# Changing a nanobody against a Bacillota LXG domain

The target was the LXG domain of a WXG superfamily protein from Bacillota, and the binder was a 121-residue nanobody. All structures and binding effects described here are model predictions, not experimental findings.

Target sequence: MRVKILEHELELANQLSAIEQLFMAIEEKLKDTGYAFTSLTVDGEKIETDYVLYLSQRIGEIKEIEVGVESFRTILAEIMASAEDYLGRARPEVEKLSAEFYQGPTEESWHKFTQLLEGLQWLLEVVTTLESYHPEKQNTPGWSGEFDEKIKQLQEALQNSDHVLLGDLLQYEISPLFSAIDKEIKELMKTEGYANDPN

Starting nanobody: QVQLVESGGGLVQAGGSLRLSCAASGRTFRITLMGWFRQAPGKEREFVAVVRLSDGSTDYAHSVKGRFTISRDNAKNTVYLQMNSLKPEDTAVYYCAVEVGRLLVGVLAYWGQGTQVTVSS

Computed backbone of the complex, before any changes:
């Protein structure tokens, strides 16, 4: 099967081991180009998810794969905007949730906490990515490492059913962390020219 | 880099059961899909089963549907394959696979080293 990545063309065998080779080649050919992988077009059909399954079911008959890309800066700008939107909505909810844990959490309180944990995992990935691509513009020791430590503290307090500690962590660790991340993202967008993407 | 550790393979009589497991470690953010593939001697590697981490939905190869069950433990980044009513034609090396979505950089697919399953008649 023929694979097109930017101006490169390569040939891969029509076997399942070629799936790993494909993604390794995508990473290598896009390295330091300013483009990120976004999709595959497999014999004219565009796919954006479930790549391993889709390819595995068709591996013996695929003729051509075209790798879809997008500007790294455009994608980063969109993700930073999404993170700011999340943080703006989540901060007041974190403070309300902290109060709920002090007063005795309800079933709804635990549902909100589960949603918060999912948001924290996503935000950790955002922070880790920003550290990877802008290491000199951020507090490197304080971002992903500090964030991961606070998530572990939340998980420990949850495991021990320590509602007061959960309330304290939300109010005094998570809420200030959200403020700090929001400020750093805004500064990064301003100094690196990500601001005002019309998305 | 994701590391995959497979276990649970071995020798079993036809009609028997085995449970395979595969643990993913390293950069495991946004694992989107985990699954199993197998390769019998002298044959091409074939799809067996997958589970999506987003919603827990599954897909199976026709040859194993109703006999095999894929499941996962998201907290451990681990996928399991419960293999029941095993047949001699299920004899193969079983490979774990994961799909990892990296924020902004793309998707990576990783394969395990494989675990041997042998079903005697």
């Amino acid at each position: 099967m023929r694979v097109k990545i930017l101006e490169h063309e390569l040939e891969l065998a029509n076997q399942l081991s070629a799936i790993e080779q494909l993604f390794m080649a995508i990473e290598e050919k896009l390295k330091d180009t300013g483009y990120a992988f976004t999709s595959l077009t497999v014999d004219g059909e565009k796919i954006e998810t479930d790549y391993v399954l889709y390819l595995s079911q068709r591996i013996g008959e695929i003729k051509e794969i075209e790798v879809g890309v997008e500007s790294f800066r455009t994608i980063l700008a969109e993700i930073m905007a999404s993170a700011e939107d999340y943080l703006g909505r989540a901060r007041p909810e974190v403070e309300k949730l902290s109060a709920e844990f002090y007063q005795g959490p309800t079933e709804e309180s635990w549902h909100k906490f589960t949603q918060l944990l999912e948001g924290l995992q996503w935000l950790l990935e955002v922070v880790t990515t920003l550290e990877s691509y802008h290491p000199e513009k951020q507090n490197t020791p304080g971002w992903s490492g500090e964030f991961d430590e606070k998530i572990k503290q939340l998980q420990e307090a949850l495991q021990n059913s320590d509602h007061v500690l959960l309330g304290d962590l939300l109010q005094y660790e998570i809420s200030p962390l959200f403020s700090a991340i929001d400020k750093e993202i805004k500064e990064l967008m301003k100094t690196e020219g990500y601001a005002n993407d019309p998305n | 880099q994701v590391q995959l550790v497979e276990s649970g393979g071995g020798l079993v009589q036809a009609g028997g059961s085995l449970r395979l497991s595969c643990a993913a470690s390293g950069r495991t953010f946004r694992i989107t899909l985990m699954g199993w593939f197998r390769q019998a001697p002298g044959k091409e590697r074939e799809f067996v089963a997958v589970v999506r981490l987003s919603d827990g939905s599954t897909d199976y190869a026709h040859s194993v549907k109703g006999r095999f069950t894929i499941s996962r433990d998201n907290a451990k980044n681990t996928v399991y394959l419960q293999m029941n009513s095993l047949k001699p034609e299920d004899t193969a090396v079983y490979y774990c696979a994961v799909e990892v979505g990296r924020l902004l950089v793309g998707v990576l697919a990783y394969w395990g080293q494989g675990t041997q399953v042998t079903v005697s008649s």

Residues are numbered sequentially along each chain, without an antibody numbering scheme.

The starting design lay against a largely helical surface. In CDR3, L103 and L104 reached a hydrophobic patch around target I75 and I79, while E99 hydrogen-bonded to the backbone of target Y51 and V52. Binder R30 (CDR1) and R52 (CDR2) formed salt bridges with target E125 and D50, respectively, and the framework covered target L16, E20 and L53.

Each mutant was compared with the parent sequence, meaning the best design up to that point. Changes always refer to the binder.

## E99->S and L104->F

This mutant ranked far worse. It could not be placed reliably on the target, leaving no new contacts to read. Serine may have been too short for E99's hydrogen bonds, or phenylalanine too bulky for L104's place among target F72, I75 and L76.

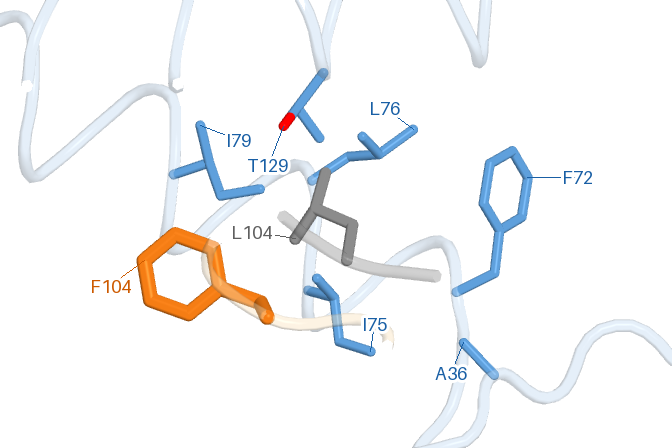
L104->F near target F72, I75 and L76, with the old side chain gray, the new one orange and target residues blue. Only one of the repeated predictions is pictured each time, with dashes for its possible hydrogen bonds; a bond that most other predictions lack is treated as absent in the text.

## L103->I, L104->G and A109->L

These CDR3 changes gave a better predicted binder, which became the parent sequence. I103 kept the leucine's contacts and added target T129, while L109 reached target V52 as well as F23. G104 surrendered most of the old hydrophobic packing, so either the other gains outweighed that loss or the loop benefited from glycine's flexibility.

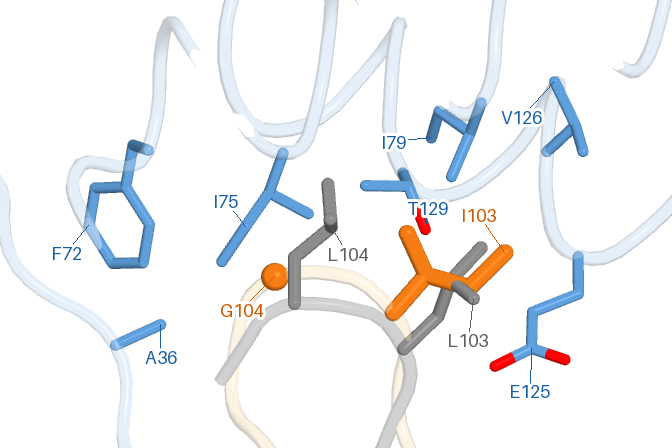
L103->I and L104->G beside target I75, I79, V126 and T129.

## R30->L

The mutant came out behind in the prediction. Arginine had formed a salt bridge with target E125, whereas leucine found no lasting partner. In this pose, the charge pair apparently mattered.

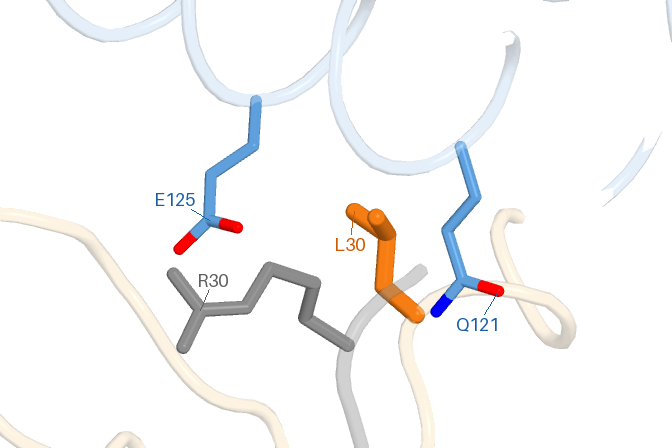
R30->L near target Q121 and E125.

## E99->D, I103->L and L109->M

Although conservative, this set made a far poorer predicted binder, with no dependable pose. Leucine at 103 had been accommodated in the starting design, so suspicion fell on the other changes. Aspartate, a carbon shorter than glutamate, may not have reached the backbone of target Y51 and V52.

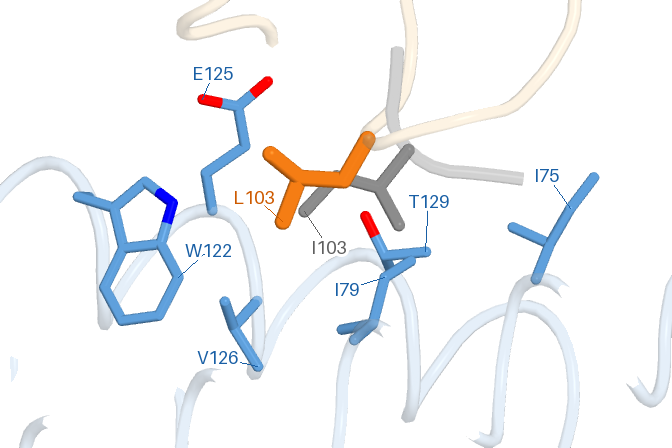
I103->L among target I79, W122 and V126.

## R52->G and L109->I

The pair was predicted to destabilize the complex severely. The model no longer settled on a binding mode. Glycine removed the CDR2 salt bridge to target D50, a plausible cause, though this mutant alone could not exclude an effect of isoleucine.

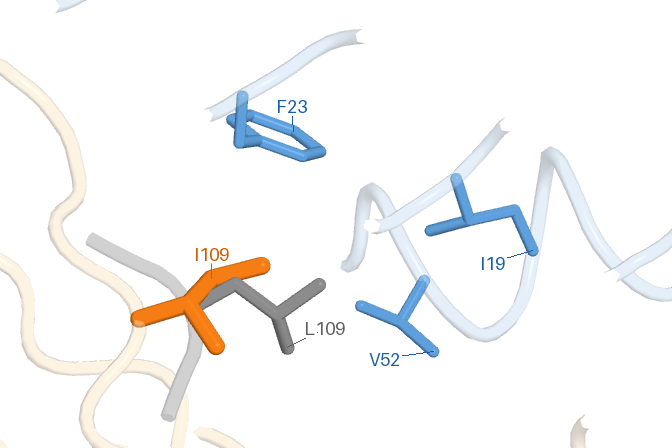
L109->I near target I19, F23 and V52.

## G101->A and L109->I

This mutant ranked level with the parent sequence, which was retained. A101, like glycine, only grazed target E125, and I109 added target I19 to its contacts with F23 and V52. Isoleucine thus seemed tolerated, pointing to R52->G as the previous mutant's problem.

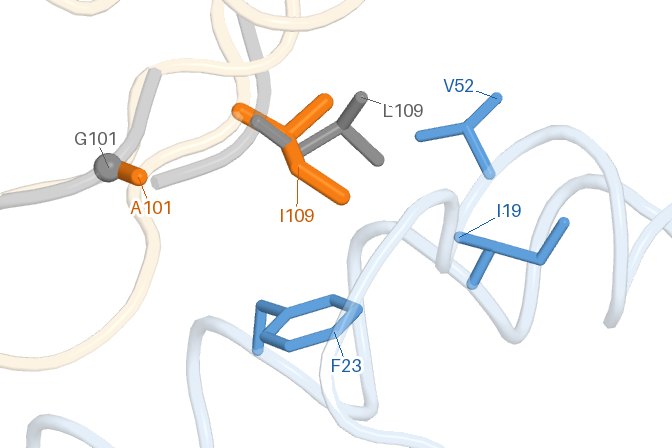
L109->I and G101->A, with target I19, F23 and V52.

## G106->P

Proline here ranked worse. It packed against target F23, I26, E27 and F37, but having no amide hydrogen, it could not donate a backbone hydrogen bond, and glycine's bond to the target F37 strand disappeared. Binder W111 also left target E20. These losses may have outweighed the packing.

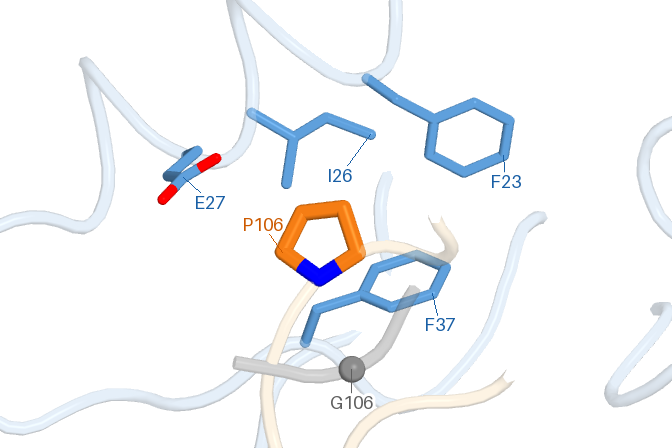
G106->P beside target F23, I26, E27 and F37.

## F29->V, L33->W and I103->V

The prediction put this mutant far behind. No trustworthy pose emerged. The valines shrank side chains that had touched target E125, while tryptophan added bulk beside target D50, and any of these could have been responsible.

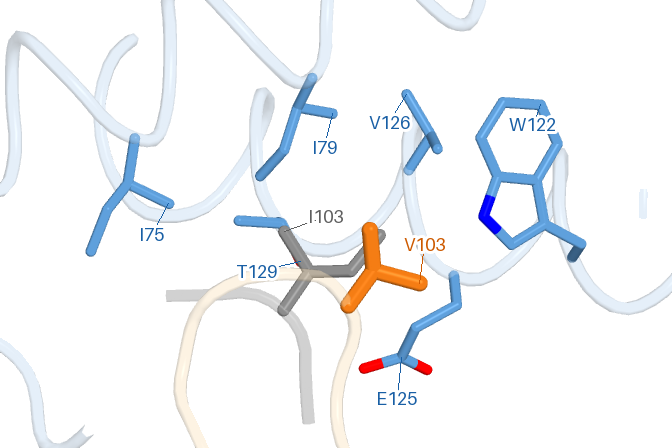
I103->V among target I79, E125 and V126.

## R30->L, G101->P and G106->P

Together these ranked better and were carried forward. The pose shifted: L30 now packed on target L124, binder F29 reached target I151, and binder R27 formed a salt bridge with target D148. P106 lay against target F23, I26 and F37, while P101 only brushed target E125.

R30->L and G106->P had each ranked worse alone, so their value depended on context. The prolines may have stiffened CDR3 in a shape suited to the new pose, but P101 was never tested separately.

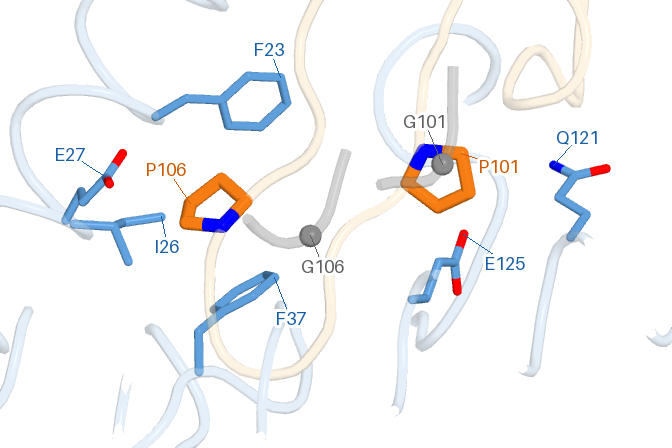
G106->P and G101->P near target F23, I26, F37 and E125, with the old binder superimposed on the new pose.

## V107->P

This change was predicted to stabilize the complex and joined the parent sequence. Proline packed on target F23 and Y51, just as valine had. Binder E99 no longer sat close to the like-charged target D50, so reduced repulsion or a more rigid loop might explain the gain.

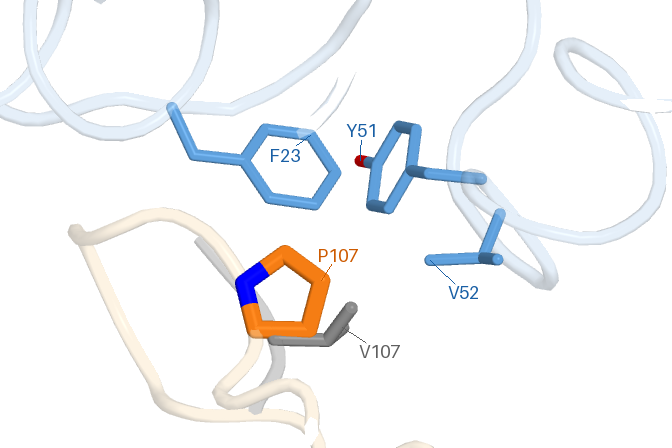
V107->P beside target F23, Y51 and V52.

## L33->N and V105->T

The mutant came out ahead in the prediction and became the parent sequence. In CDR1, N33 hydrogen-bonded to target D50, where leucine had merely packed, and kept contact with target L53. In CDR3, T105 settled against target E27. Both put polar groups beside acidic residues, a likely benefit even though binder E99 again approached target D50.

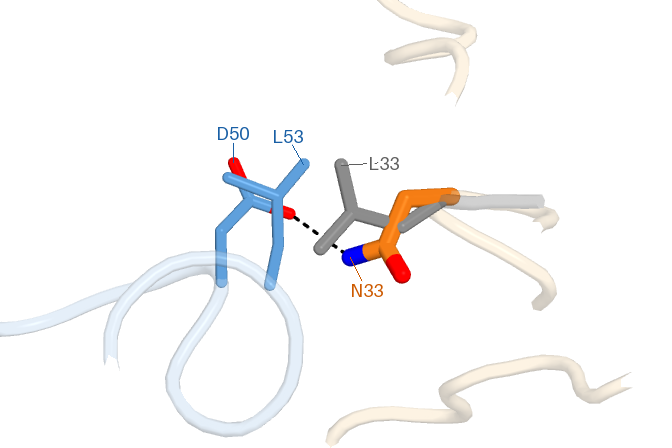
L33->N beside target D50 and L53.

## I103->F and L109->A

This was a poorer predicted binder. F103 added target W122, but A109 lost the packing on target E20 and scarcely reached V52. Binder W111 also lost its hydrogen bond to target E20. The ring's extra reach apparently did not make up for these losses.

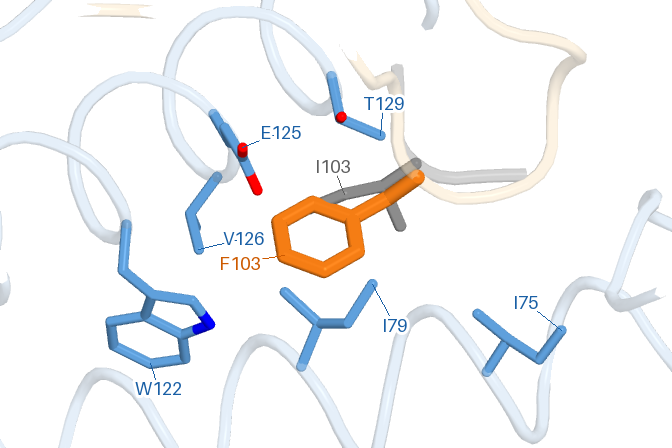
I103->F among target I79, W122, V126 and T129.

## R27->K, P101->Y and P106->Y

These changes ranked much worse. K27 lost arginine's salt bridge to target D148 and hydrogen bond to target T128. Y101 stayed on target E125, but Y106 traded target F23 and I26 for target L30, and the framework lost its contacts with target Q15 and L16. Several parts of the interface seemed to loosen together.

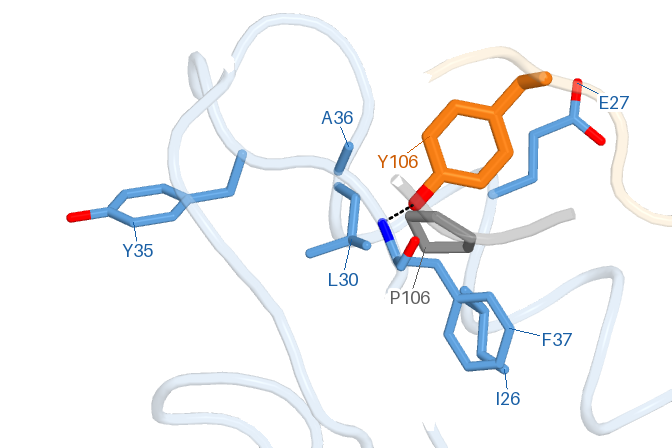
P106->Y near target I26, E27, L30 and F37, with the old binder superimposed on the new pose.

## T32->H, I103->F and G104->I

The combination was predicted to destabilize the complex strongly. H32 lost threonine's hydrogen bond to target D50. I104 kept glycine's backbone bond to target F37 and added packing around target F72 and I75, while F103 exchanged target T129 for W122. Filling this hydrophobic patch gave no net benefit, perhaps because of crowding or the lost polar contact.

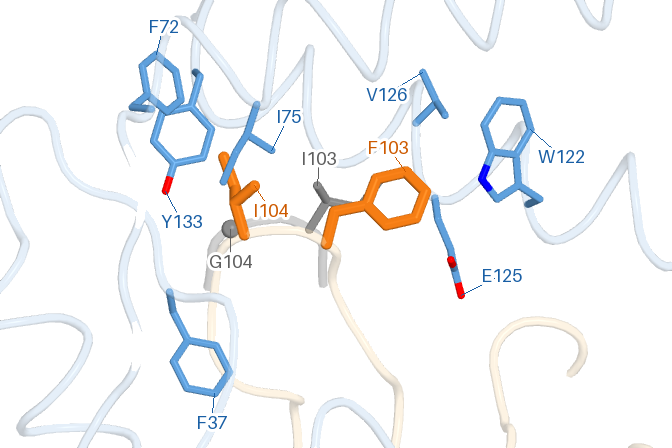
I103->F and G104->I among target F37, F72, I75 and W122.

## F29->S, R52->F and D59->S

The predicted ranking was essentially unchanged, and the parent sequence stayed. S29 traded hydrophobic packing on target L117 and L120 for hydrogen bonds to target D148, whose salt bridge with binder R27 disappeared. F52 packed on target D50 and L53, which arginine by then hardly touched, and S59 hydrogen-bonded to target Q57. Gains and losses may have cancelled.

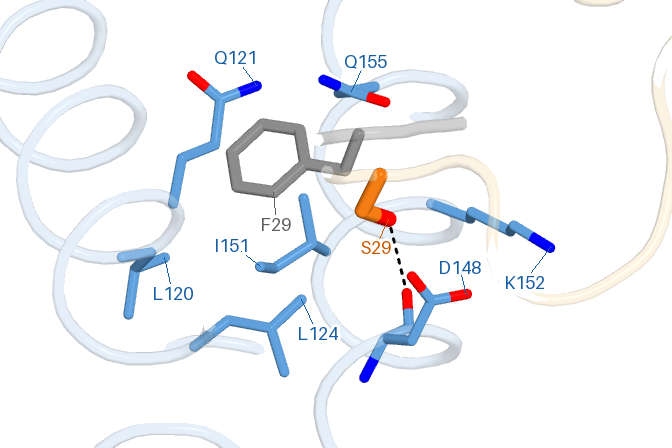
F29->S near target L120, Q121, D148 and I151.

## N33->S, V50->T and P107->L

A much poorer predicted binder resulted. Without a credible pose, the cause remained open. The changes shortened a hydrogen-bond partner of target D50, put a hydroxyl against hydrophobic target L53, and released proline's restraint on CDR3.

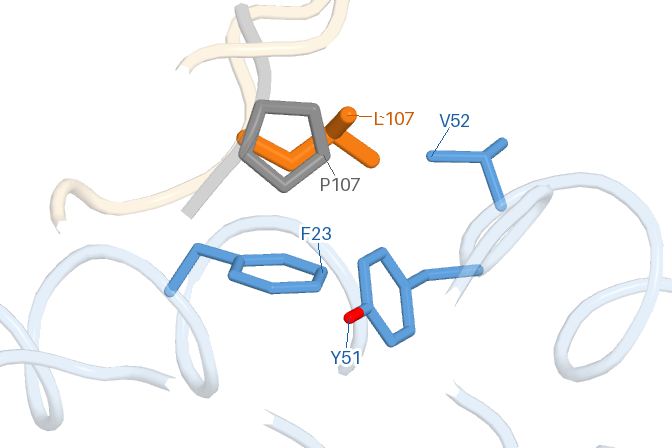
P107->L beside target F23, Y51 and V52.

## F29->A, L30->F and I103->F

This mutant fell behind in the prediction. A29 gave up phenylalanine's packing on target L117, L120 and I151 without offering serine's hydroxyl, and binder R27 lost its salt bridge. F30 kept leucine's partners, and F103 again added target W122. A weaker CDR1 grip was one plausible explanation.

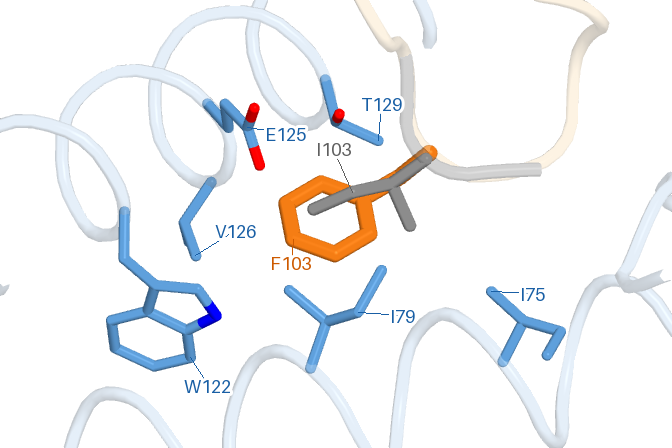
I103->F beside target I75, I79, W122 and V126.

## R52->V, P101->F and P106->V

The mutant ranked worse. V52 remained peripheral and V106 kept proline's partners, but F101 lost touch with target E125, and binder L30 left target L124. Removing the prolines may have relaxed a useful loop shape.

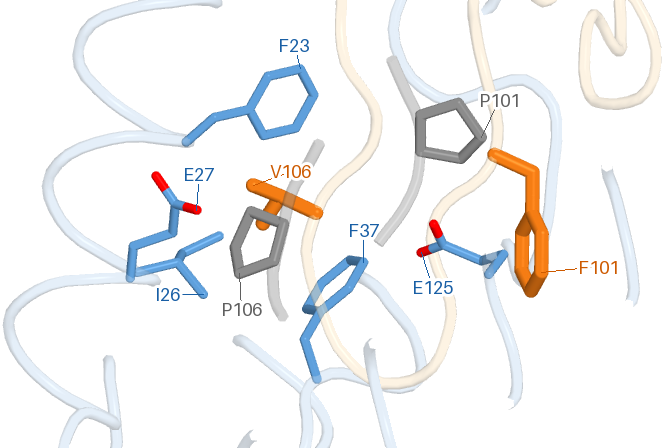
P106->V and P101->F near target F23, I26, F37 and E125.

## The final design

The best design was the mutant that introduced L33->N and V105->T. It also carried R30->L, G101->P, L103->I, L104->G, G106->P, V107->P and A109->L. It was a far better predicted binder than the start, with a confidently modelled interface.

Final sequence: QVQLVESGGGLVQAGGSLRLSCAASGRTFLITNMGWFRQAPGKEREFVAVVRLSDGSTDYAHSVKGRFTISRDNAKNTVYLQMNSLKPEDTAVYYCAVEVPRIGTPPLLYWGQGTQVTVSS

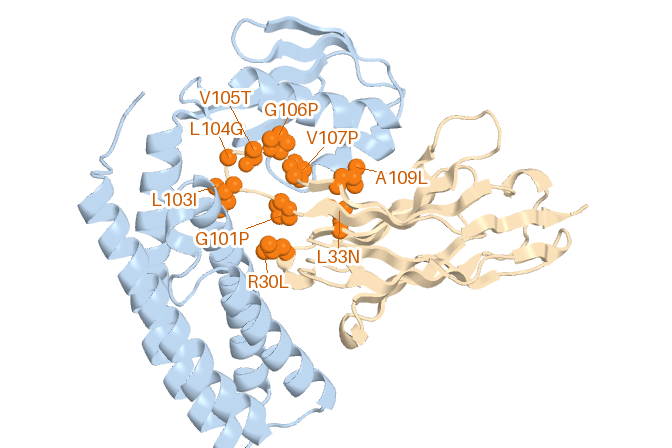
The final complex, with the target pale blue, the binder pale orange and side chains differing from the start as orange spheres.

## What this target wants from a binder

The predictions favored a compact, proline-rich CDR3. Binder I103 fitted target I79, V126 and T129, G104 paired with the backbone of target F37, P106 and P107 covered target F23, and leucine or isoleucine at 109 reached target V52.

Around target D50, they favored small hydrogen-bonding side chains, binder T32 and N33, with E99 bonding to the neighboring target backbone. Elsewhere in CDR1, R27 supplied a positive charge for target D148, while F29 and L30 provided hydrophobic packing on target L120, I151 and L124. The framework completed the interface over target L16, E20 and L53.

The predictions argued against shortening binder E99, putting phenylalanine at 103, enlarging G104 or replacing the CDR3 prolines once in place. Each was tested only alongside other changes, so these cautions are inferences. Context mattered too: arginines at 30 and 52 appeared important in the early pose but dispensable after it shifted.